The target is a TetR family transcriptional regulator from Bacillota.

Target sequence: MQTNRKNVSKEIIIETTLRLIEEKGGIKDVNLREIAKNIGCAHTNLYNYFNSLDEIFWEALGQVLLKMIDYVDVNLAYETDPEEKLYLALSNIIDFSMDHPGWYRLIWLEAIDGTPSSEVNEILHLPTRGFNAMLIKLSNNKLSEERANLIGDILMTYLHGELCKWINNRSFKNSRSETKMSVFSNLKYLYKLLIQREEDKA

Starting minibinder sequence: MKFSSVYKLARKLKTREQLDKVIKELKEKSDPESLKLVLDAEEGIKNIPNAKDAIYIFAILIMYFGTDEAKKLFVEILEKL

Folding the sequences together gives this model.
């Protein structure tokens, strides 16, 4: 369908990079030569679009983080109970992360030199804002942003700790299903303790 | 509509004042059920001092907890900016 002369674009470079990161489990063995080879262009053509490999990684990070957010969004519209909606979102985050360890590493774990663009930096803040929105809603607007940030940070940090264990083969449970059930159960337990404490202070 | 599309539209808003104008129009156009949820979302972000936090948290509150009509109106208002 596409001609050779129209197969290279920022979008194709980012998509190819994300596929390689997924296949290789992170950025370690993804370089300009491999990206160009998989597109079918000279690696110097990549510099027509990006200034460095690290810039490509930052832009790829922004795109895959939006993919994760859209994945998390799946079927949330059909759940009307706010607490069950939060649980579904958490379940979707776990599934996405377990299914895409290389992308998870790109988003949260890989050291990337330089700085993200302003757009990528805004995207980086969206998960925190999403969690804060969920908590504000669930507290019937009684939680301050500061308290929502604290609760969200505790829950997200616990989740990332468990996902890091899974991704690096350090999980207490070896099966995906057992690990997800355990992590999810602990998240629910922790959430209920944290939100009950806030309700008691009201 | 996917949140990534709403994100791209919401990036047009830079200040709390711009958000407040969007909220005002959204309230004016909303039916009673939608208005209740818009007012709830507005209350949720009332004391958030950072404009971008308020903008994106409001957008998320509408897109995850609003009626289908509130979501549609919100997107339409953002598209006109």
């Amino acid at each position: 369908m596409q001609t050779n002369r129209k197969n290279v674009s920022k979008e194709i470079i980012i998509e190819t990079t994300l596929r390689l990161i997924e296949e290789k489990g992170g950025i370690k063995d993804v370089n300009l030569r491999e990206i160009a080879k998989n597109i079918g262009c000279a690696h110097t053509n990549l510099y027509n679009y990006f200034n460095s490999l690290d810039e490509i990684f930052w832009e790829a990070l922004g795109q895959v983080l939006l993919k994760m957010i859209d994945y998390v969004d799946v079927n949330l519209a059909y759940e009307t109970d706010p607490e069950e909606k939060l649980y579904l979102a958490l379940s979707n985050i776990i599934d996405f992360s377990m299914d895409h360890p290389g992308w998870y590493r790109l988003i949260w774990l890989e050291a990337i030199d330089g700085t993200p663009s302003s757009e990528v930096n805004e995207i980086l803040h969206l998960p925190t804002r999403g969690f804060n929105a969920m908590l504000i809603k669930l507290s019937n607007n009684k939680l301050s942003e500061e308290r929502a940030n604290l609760i969200g940070d505790i829950l997200m940090t616990y989740l990332h700790g468990e996902l890091c264990k899974w991704i690096n083969n350090r999980s207490f449970k070896n099966s995906r299903s057992e690990t997800k059930m355990s992590v999810f159960s602990n998240l629910k337990y922790l959430y209920k303790l944290l939100i009950q404490r806030e309700e008691d202070k009201a | 509509m996917k949140f990534s599309s709403v994100y791209k539209l919401a990036r047009k808003l830079k200040t709390r004042e711009q958000l407040d104008k969007v909220i005002k129009e959204l309230k004016e156009k909303s039916d009673p059920e939608s208005l209740k949820l818009v007012l709830d979302a507005e209350e949720g972000i009332k004391n958030i001092p950072n404009a971008k936090d308020a903008i994106y948290i409001f957008a998320i509150l509408i897109m995850y907890f609003g009626t289908d009509e509130a979501k549609k109106l919100f997107v339409e208002i953002l598209e006109k900016l």

All structures and binding effects described here are computed predictions, not experimental findings.

The first mutant is Y64K+K71I. Binder Y64 lies against target D73, L76 and M134, while K71 makes no lasting contact. Interaction with the target is predicted to be essentially unaffected, so the starting design remains the parent sequence, the best so far and the basis for the next mutant. K64 keeps M134 and a backbone hydrogen bond to target K85, loses L76 and forms a salt bridge with D73; I71 stays clear of the interface. The new charge pair may offset the lost ring packing.

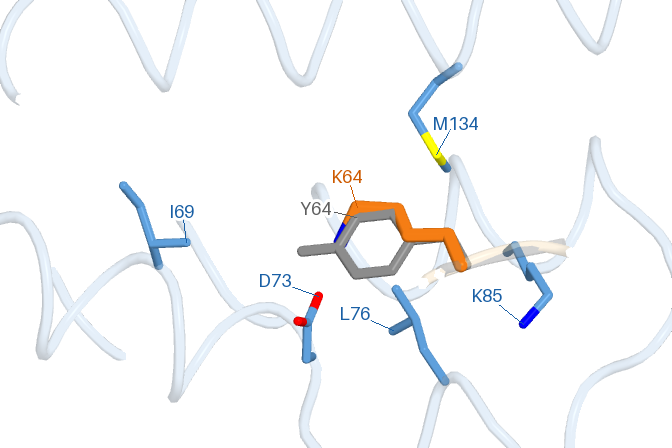
Y64K beside target D73, L76, K85 and M134, with the old side chain gray, the new one orange and target residues blue. Throughout, dashed lines are the polar contacts of just the one model drawn; only those that persist from model to model count as bonds in the text.

Y7F removes the hydroxyl from a binder ring that rests on target L66, E122, I123 and L126 and hydrogen-bonds to the E119 backbone. It yields a binder predicted to grip the target more firmly, and becomes the parent sequence. F7 keeps the packing and extends it to E119, while binder R11 gains a hydrogen bond to target S118. In this largely nonpolar site, the hydroxyl probably costs more to strip of water than its bond repays.

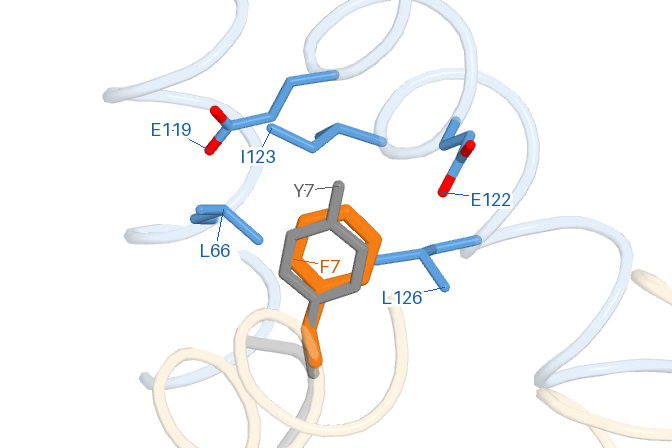
Y7F among target L66, E119, E122, I123 and L126.

Consider K52I, which replaces a binder lysine paired with target E122. Relative to the parent sequence, predicted affinity is neither raised nor lowered, and K52 stays. I52 only grazes target R129, but binder K14 takes up a salt bridge with E122, which may make up the loss.

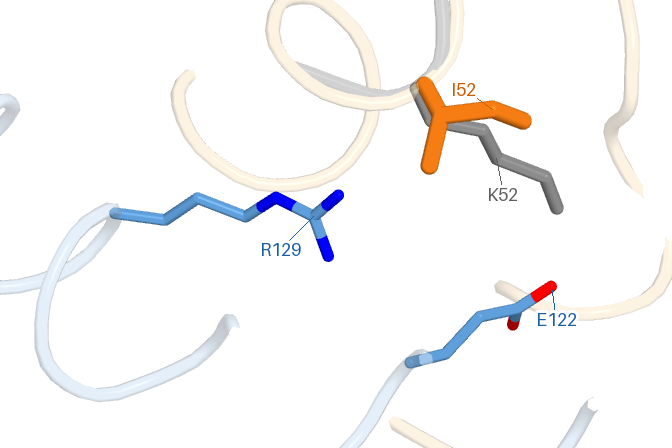
K52I near target E122 and R129.

In D40N+I60K, the binder gives up an aspartate bonded to target K137 and N141 and an isoleucine resting on target R129, G130 and A133. The modelled interaction is about as favorable as before, and neither mutation is kept. N40 retains only a backbone hydrogen bond to N141. K60 lies on G130 and forms a salt bridge with target D73, to which binder Y64 now hydrogen-bonds. Polar gains and losses may cancel.

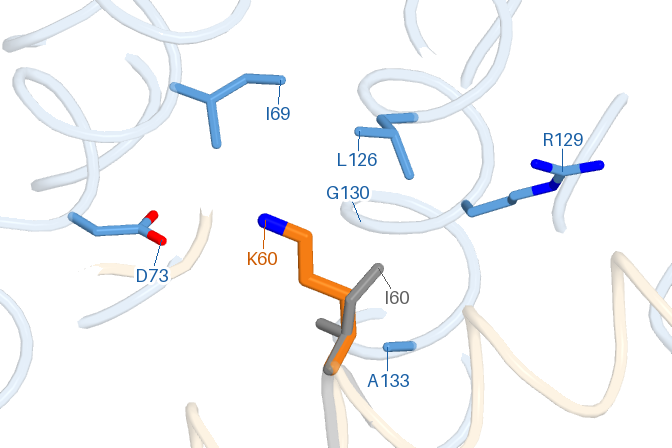
I60K with target I69, D73, L126, R129, G130 and A133.

F3L+R11A alters the binder's first helix, where F3 covers target I69 and L126 and R11 engages target S118, E119 and E122. The mutant is expected to hold the target about as firmly as the parent sequence, which stands. L3 trades L126 for target D73, A11 has no steady partner, and binder F7 loses part of its packing. The contacts do not explain why these losses cost so little.

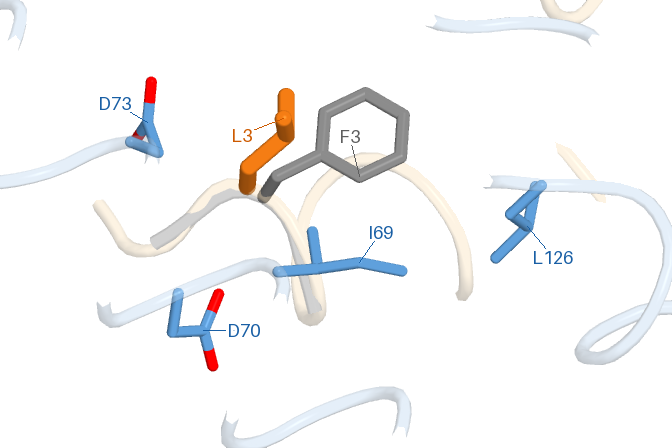
F3L beside target I69, D70, D73 and L126.

Next is Y56D+F65M. Binder Y56 hydrogen-bonds to target E122 and lies on L126 and R129, while F65 sits among target P82, K85, M134 and K137. Predicted affinity falls sharply, and the mutant is discarded. D56 forms a salt bridge with R129 but loses E122, M65 keeps its predecessor's partners, and binder F7 and R11 shed contacts. Flat rings may fill these sites better than the replacements, though the blame cannot be divided.

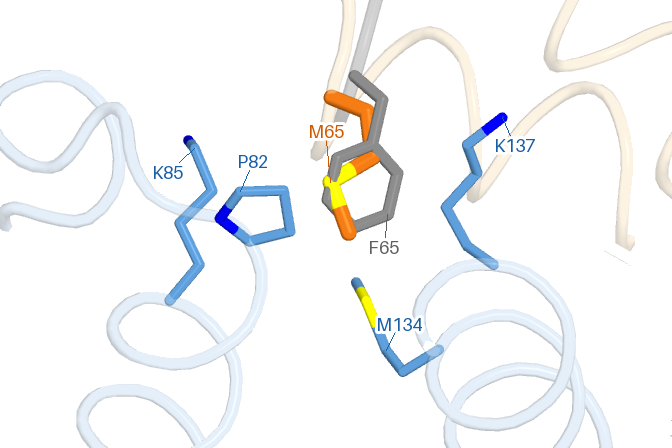
F65M among target P82, K85, M134 and K137.

P49E changes a binder loop proline that just brushes target E145. The interaction is predicted to be little affected, and P49 stays. E49 finds no steady partner, so its charge probably faces solvent.

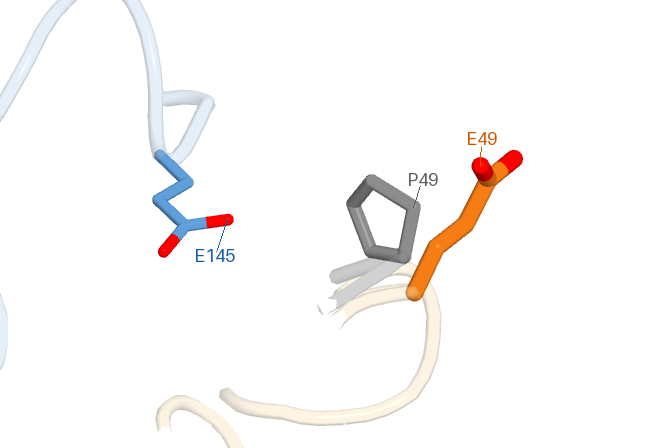
P49E near target E145.

R11S+D53E shortens the binder arginine that reaches target S118, E119 and E122, and lengthens an aspartate that pairs with target R129 close to E145. The resulting binder has a weaker predicted grip and is not kept. S11 scarcely reaches E122, E53 retains both the R129 bridge and the like-charged neighbor, and binder F7 loses some packing. Since the earlier mutant with R11A held level, suspicion leans toward D53E, but it is not tested alone.

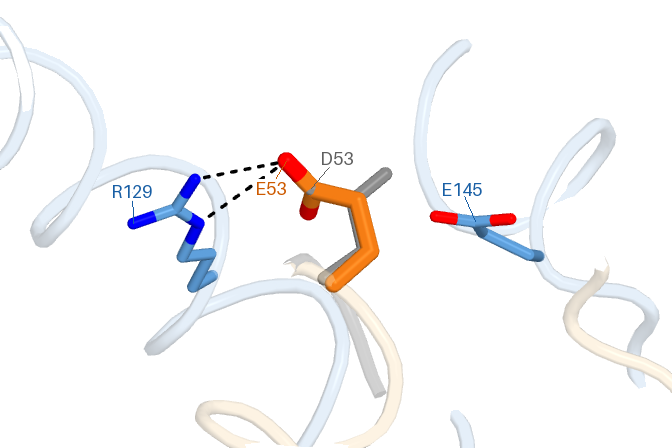
D53E with target R129 and E145.

Consider K2R+Y56L. Binder K2 rests on target D70, and Y56 spans target E122, L126 and R129. Computed affinity is lowered, so the parent sequence stands. R2 adds a salt bridge to D70, but L56 cannot hydrogen-bond to E122, and binder F3 and F7 lose packing. As with Y56D, contacts of the first helix thin out, suggesting that the tyrosine helps seat it.

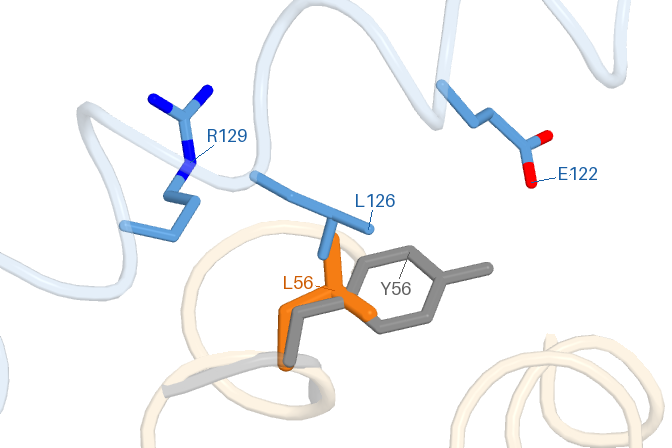
Y56L beside target E122, L126 and R129.

I48F enlarges a binder loop residue that touches target E145. In the model, the interaction is neither favored nor disfavored, and I48 remains. F48 also reaches target N132 and I136, while binder D53 shifts its packing from E145 to R129. Extra coverage of this partly polar patch seems to be worth little.

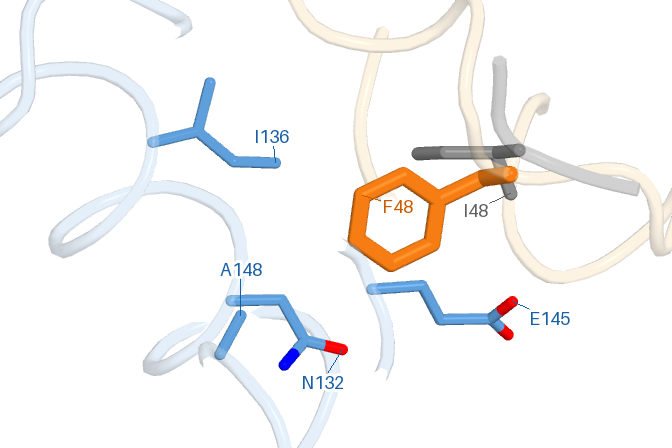
I48F near target N132, I136, E145 and A148.

I60D puts a charge where the binder's isoleucine meets target R129, G130 and A133. The mutant is predicted to grip about as firmly as the parent sequence and is not adopted. D60 exchanges that packing for a hydrogen bond to the G130 backbone. Together with the I60K mutant, this suggests that isoleucine gains little from the site.

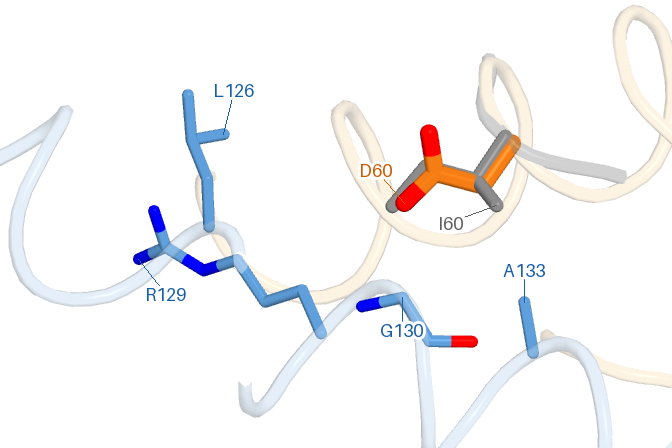
I60D with target L126, R129, G130 and A133.

Consider G44A+I60F, which changes the same isoleucine and a binder glycine in slight contact with target I136 and N141. Predicted affinity is raised, and this mutant becomes the parent sequence. A44 still only skims its neighbors. F60 keeps R129 and G130, leaves A133 and reaches target I69 and L126. The ring plausibly fills the space over G130, which has no side chain, while alanine may steady the binder's third helix; neither mutation is tested separately.

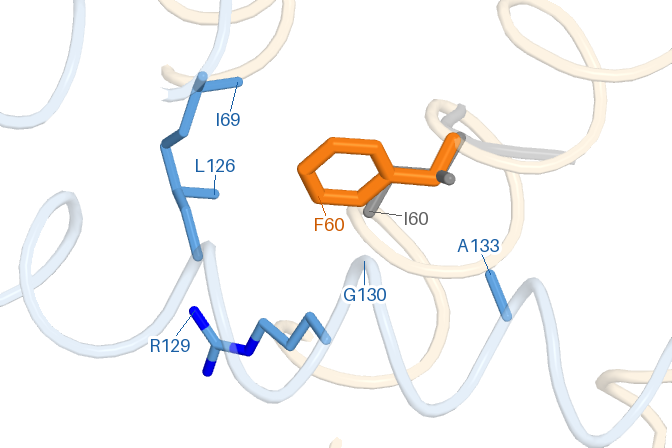
I60F among target I69, L126, R129, G130 and A133.

R11K keeps the positive charge of the binder residue facing target S118, E119 and E122. The predicted interaction is practically unchanged, and R11 is retained. K11 bridges only to E119, and binder K8 loses its own bridge to that residue. The exact pairing along this acidic patch appears to matter little.

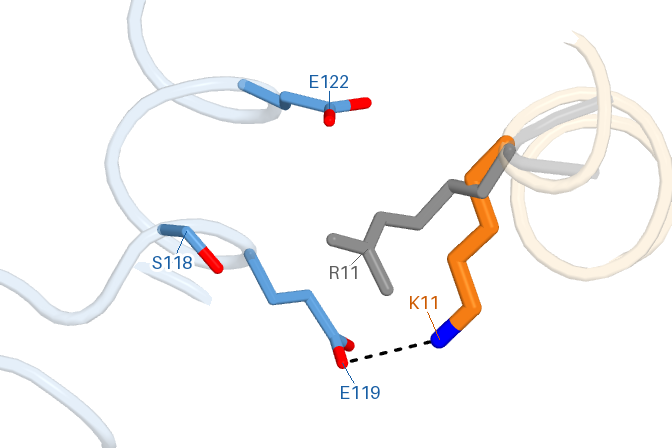
R11K beside target S118, E119 and E122.

A44V adds bulk where the binder's alanine skims target I136 and N141. It yields a binder expected to hold the target less firmly, so A44 stays. V44 does pack against both, but binder D40 loses its backbone hydrogen bond to N141, and K8 its bridge to target E119. The branched side chain may wedge the surfaces apart, and it also suits a helix less well.

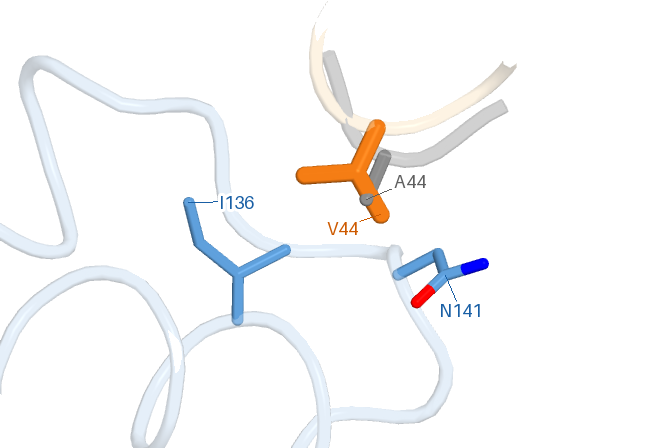
A44V against target I136 and N141.

In I48K+F60V, the binder residues replaced are the isoleucine on target E145 and the ring spanning target I69, L126, R129 and G130. Modelled affinity drops steeply, and the mutant is rejected. K48 bonds to target N132 and E145, but V60 touches only G130 and A133, and binder D40 loses its K137 bridge and a hydrogen bond to target N141. Losing the ring probably contributes, yet the earlier tolerance of aspartate at 60 suggests that K48 or the combination matters too.

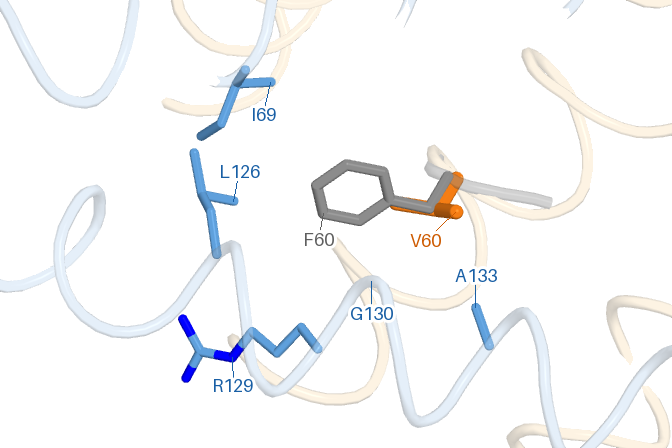
F60V with target I69, L126, R129, G130 and A133.

K2R+E43Q changes binder residues that lie on target D70 and graze target N141, respectively. Interaction with the target is predicted to be much the same, and neither mutation is carried forward. R2 and Q43 simply reproduce the old contacts. That K2R is tolerated here points to Y56L as the likelier cause of the earlier predicted loss.

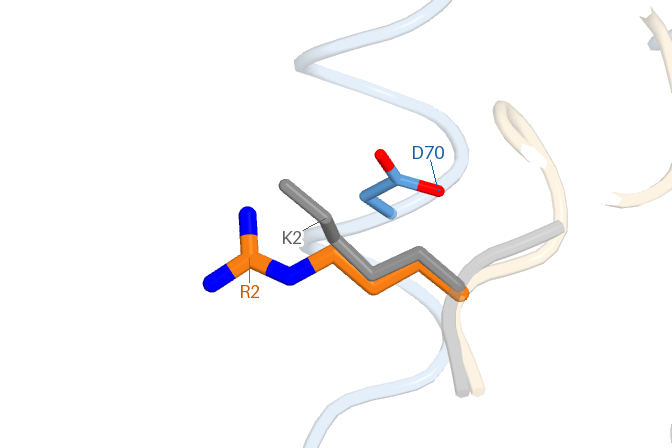
K2R beside target D70.

F65L replaces the binder ring lodged among target P82, K85, M134 and K137. Compared with the parent sequence, this binder has a looser predicted grip, so F65 is kept. L65 touches the lysines but no longer P82 or M134. Leucine is hydrophobic too, but seems too small to fill the pocket.

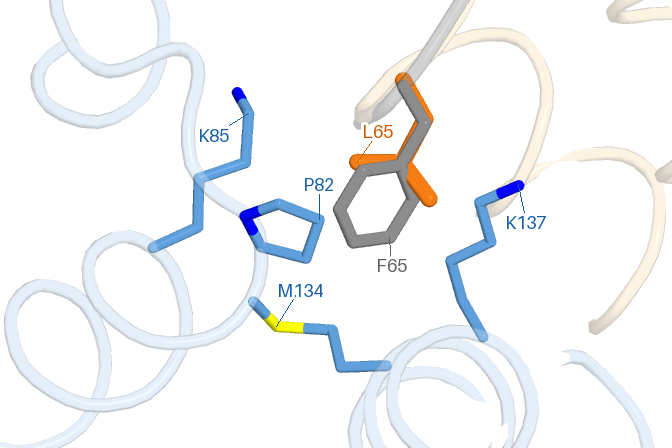
F65L among target P82, K85, M134 and K137.

Consider D53T+L61K. Binder D53 forms a salt bridge with target R129, and L61 rests on target A133. Predicted affinity is greatly lowered, and the parent sequence stands. The model cannot place this mutant on the target with confidence, so no new contacts can be described. Removing the partner of R129 and forcing a charge against a nonpolar spot are both plausible causes.

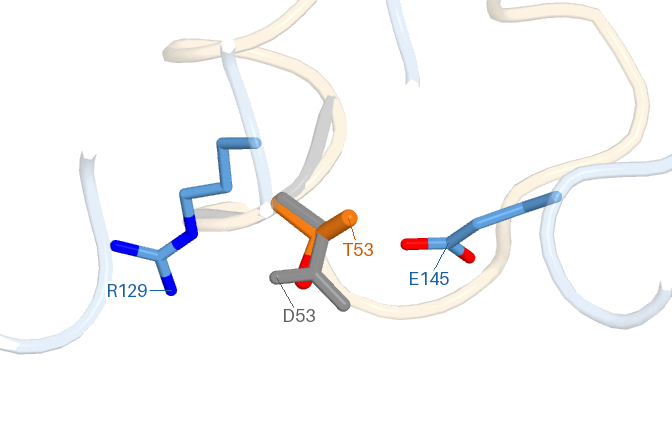
D53T near target R129 and E145, with the mutant laid onto the pose of the parent sequence.

The best design overall carries Y7F+G44A+I60F. It is predicted to bind far better than the starting design, with a confidently modelled interface.

Final sequence: MKFSSVFKLARKLKTREQLDKVIKELKEKSDPESLKLVLDAEEAIKNIPNAKDAIYIFAFLIMYFGTDEAKKLFVEILEKL

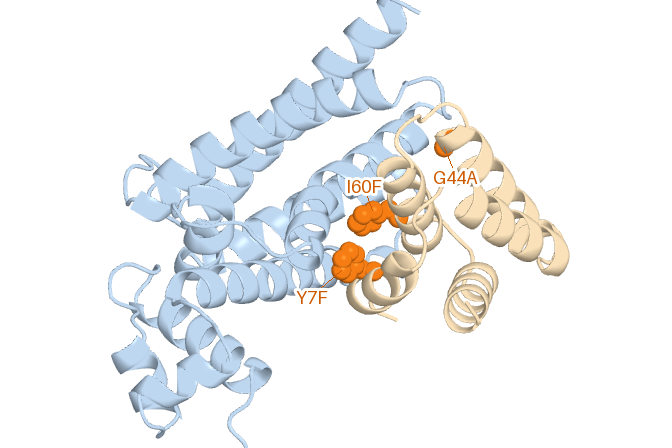
The final complex, with the target pale blue, the binder pale orange and side chains that differ from the start as orange spheres.

The predictions favor a binder that lays aromatic rings along the target's helices. Phenylalanine is preferred to tyrosine at binder position 7, against target L66, I123 and L126, and to leucine at 65, against target P82 and M134. With less certainty, because they were changed in pairs, the predictions support phenylalanine at 60, over target G130 and reaching I69, and tyrosine at 56, lying on target L126 and R129 with a hydrogen bond to E122. Aspartate at 53 opposite target R129 and leucine at 61 on target A133 are best left in place, and position 44 suits a side chain as small as alanine.

Binder positions 2, 11, 43, 49, 52 and 64 appear more forgiving, and no mutant that adds a salt bridge improves predicted binding. The changes to avoid are smaller side chains at 56 and 65, branched bulk at 44, and the combinations I48K+F60V, R11S+D53E and D53T+L61K.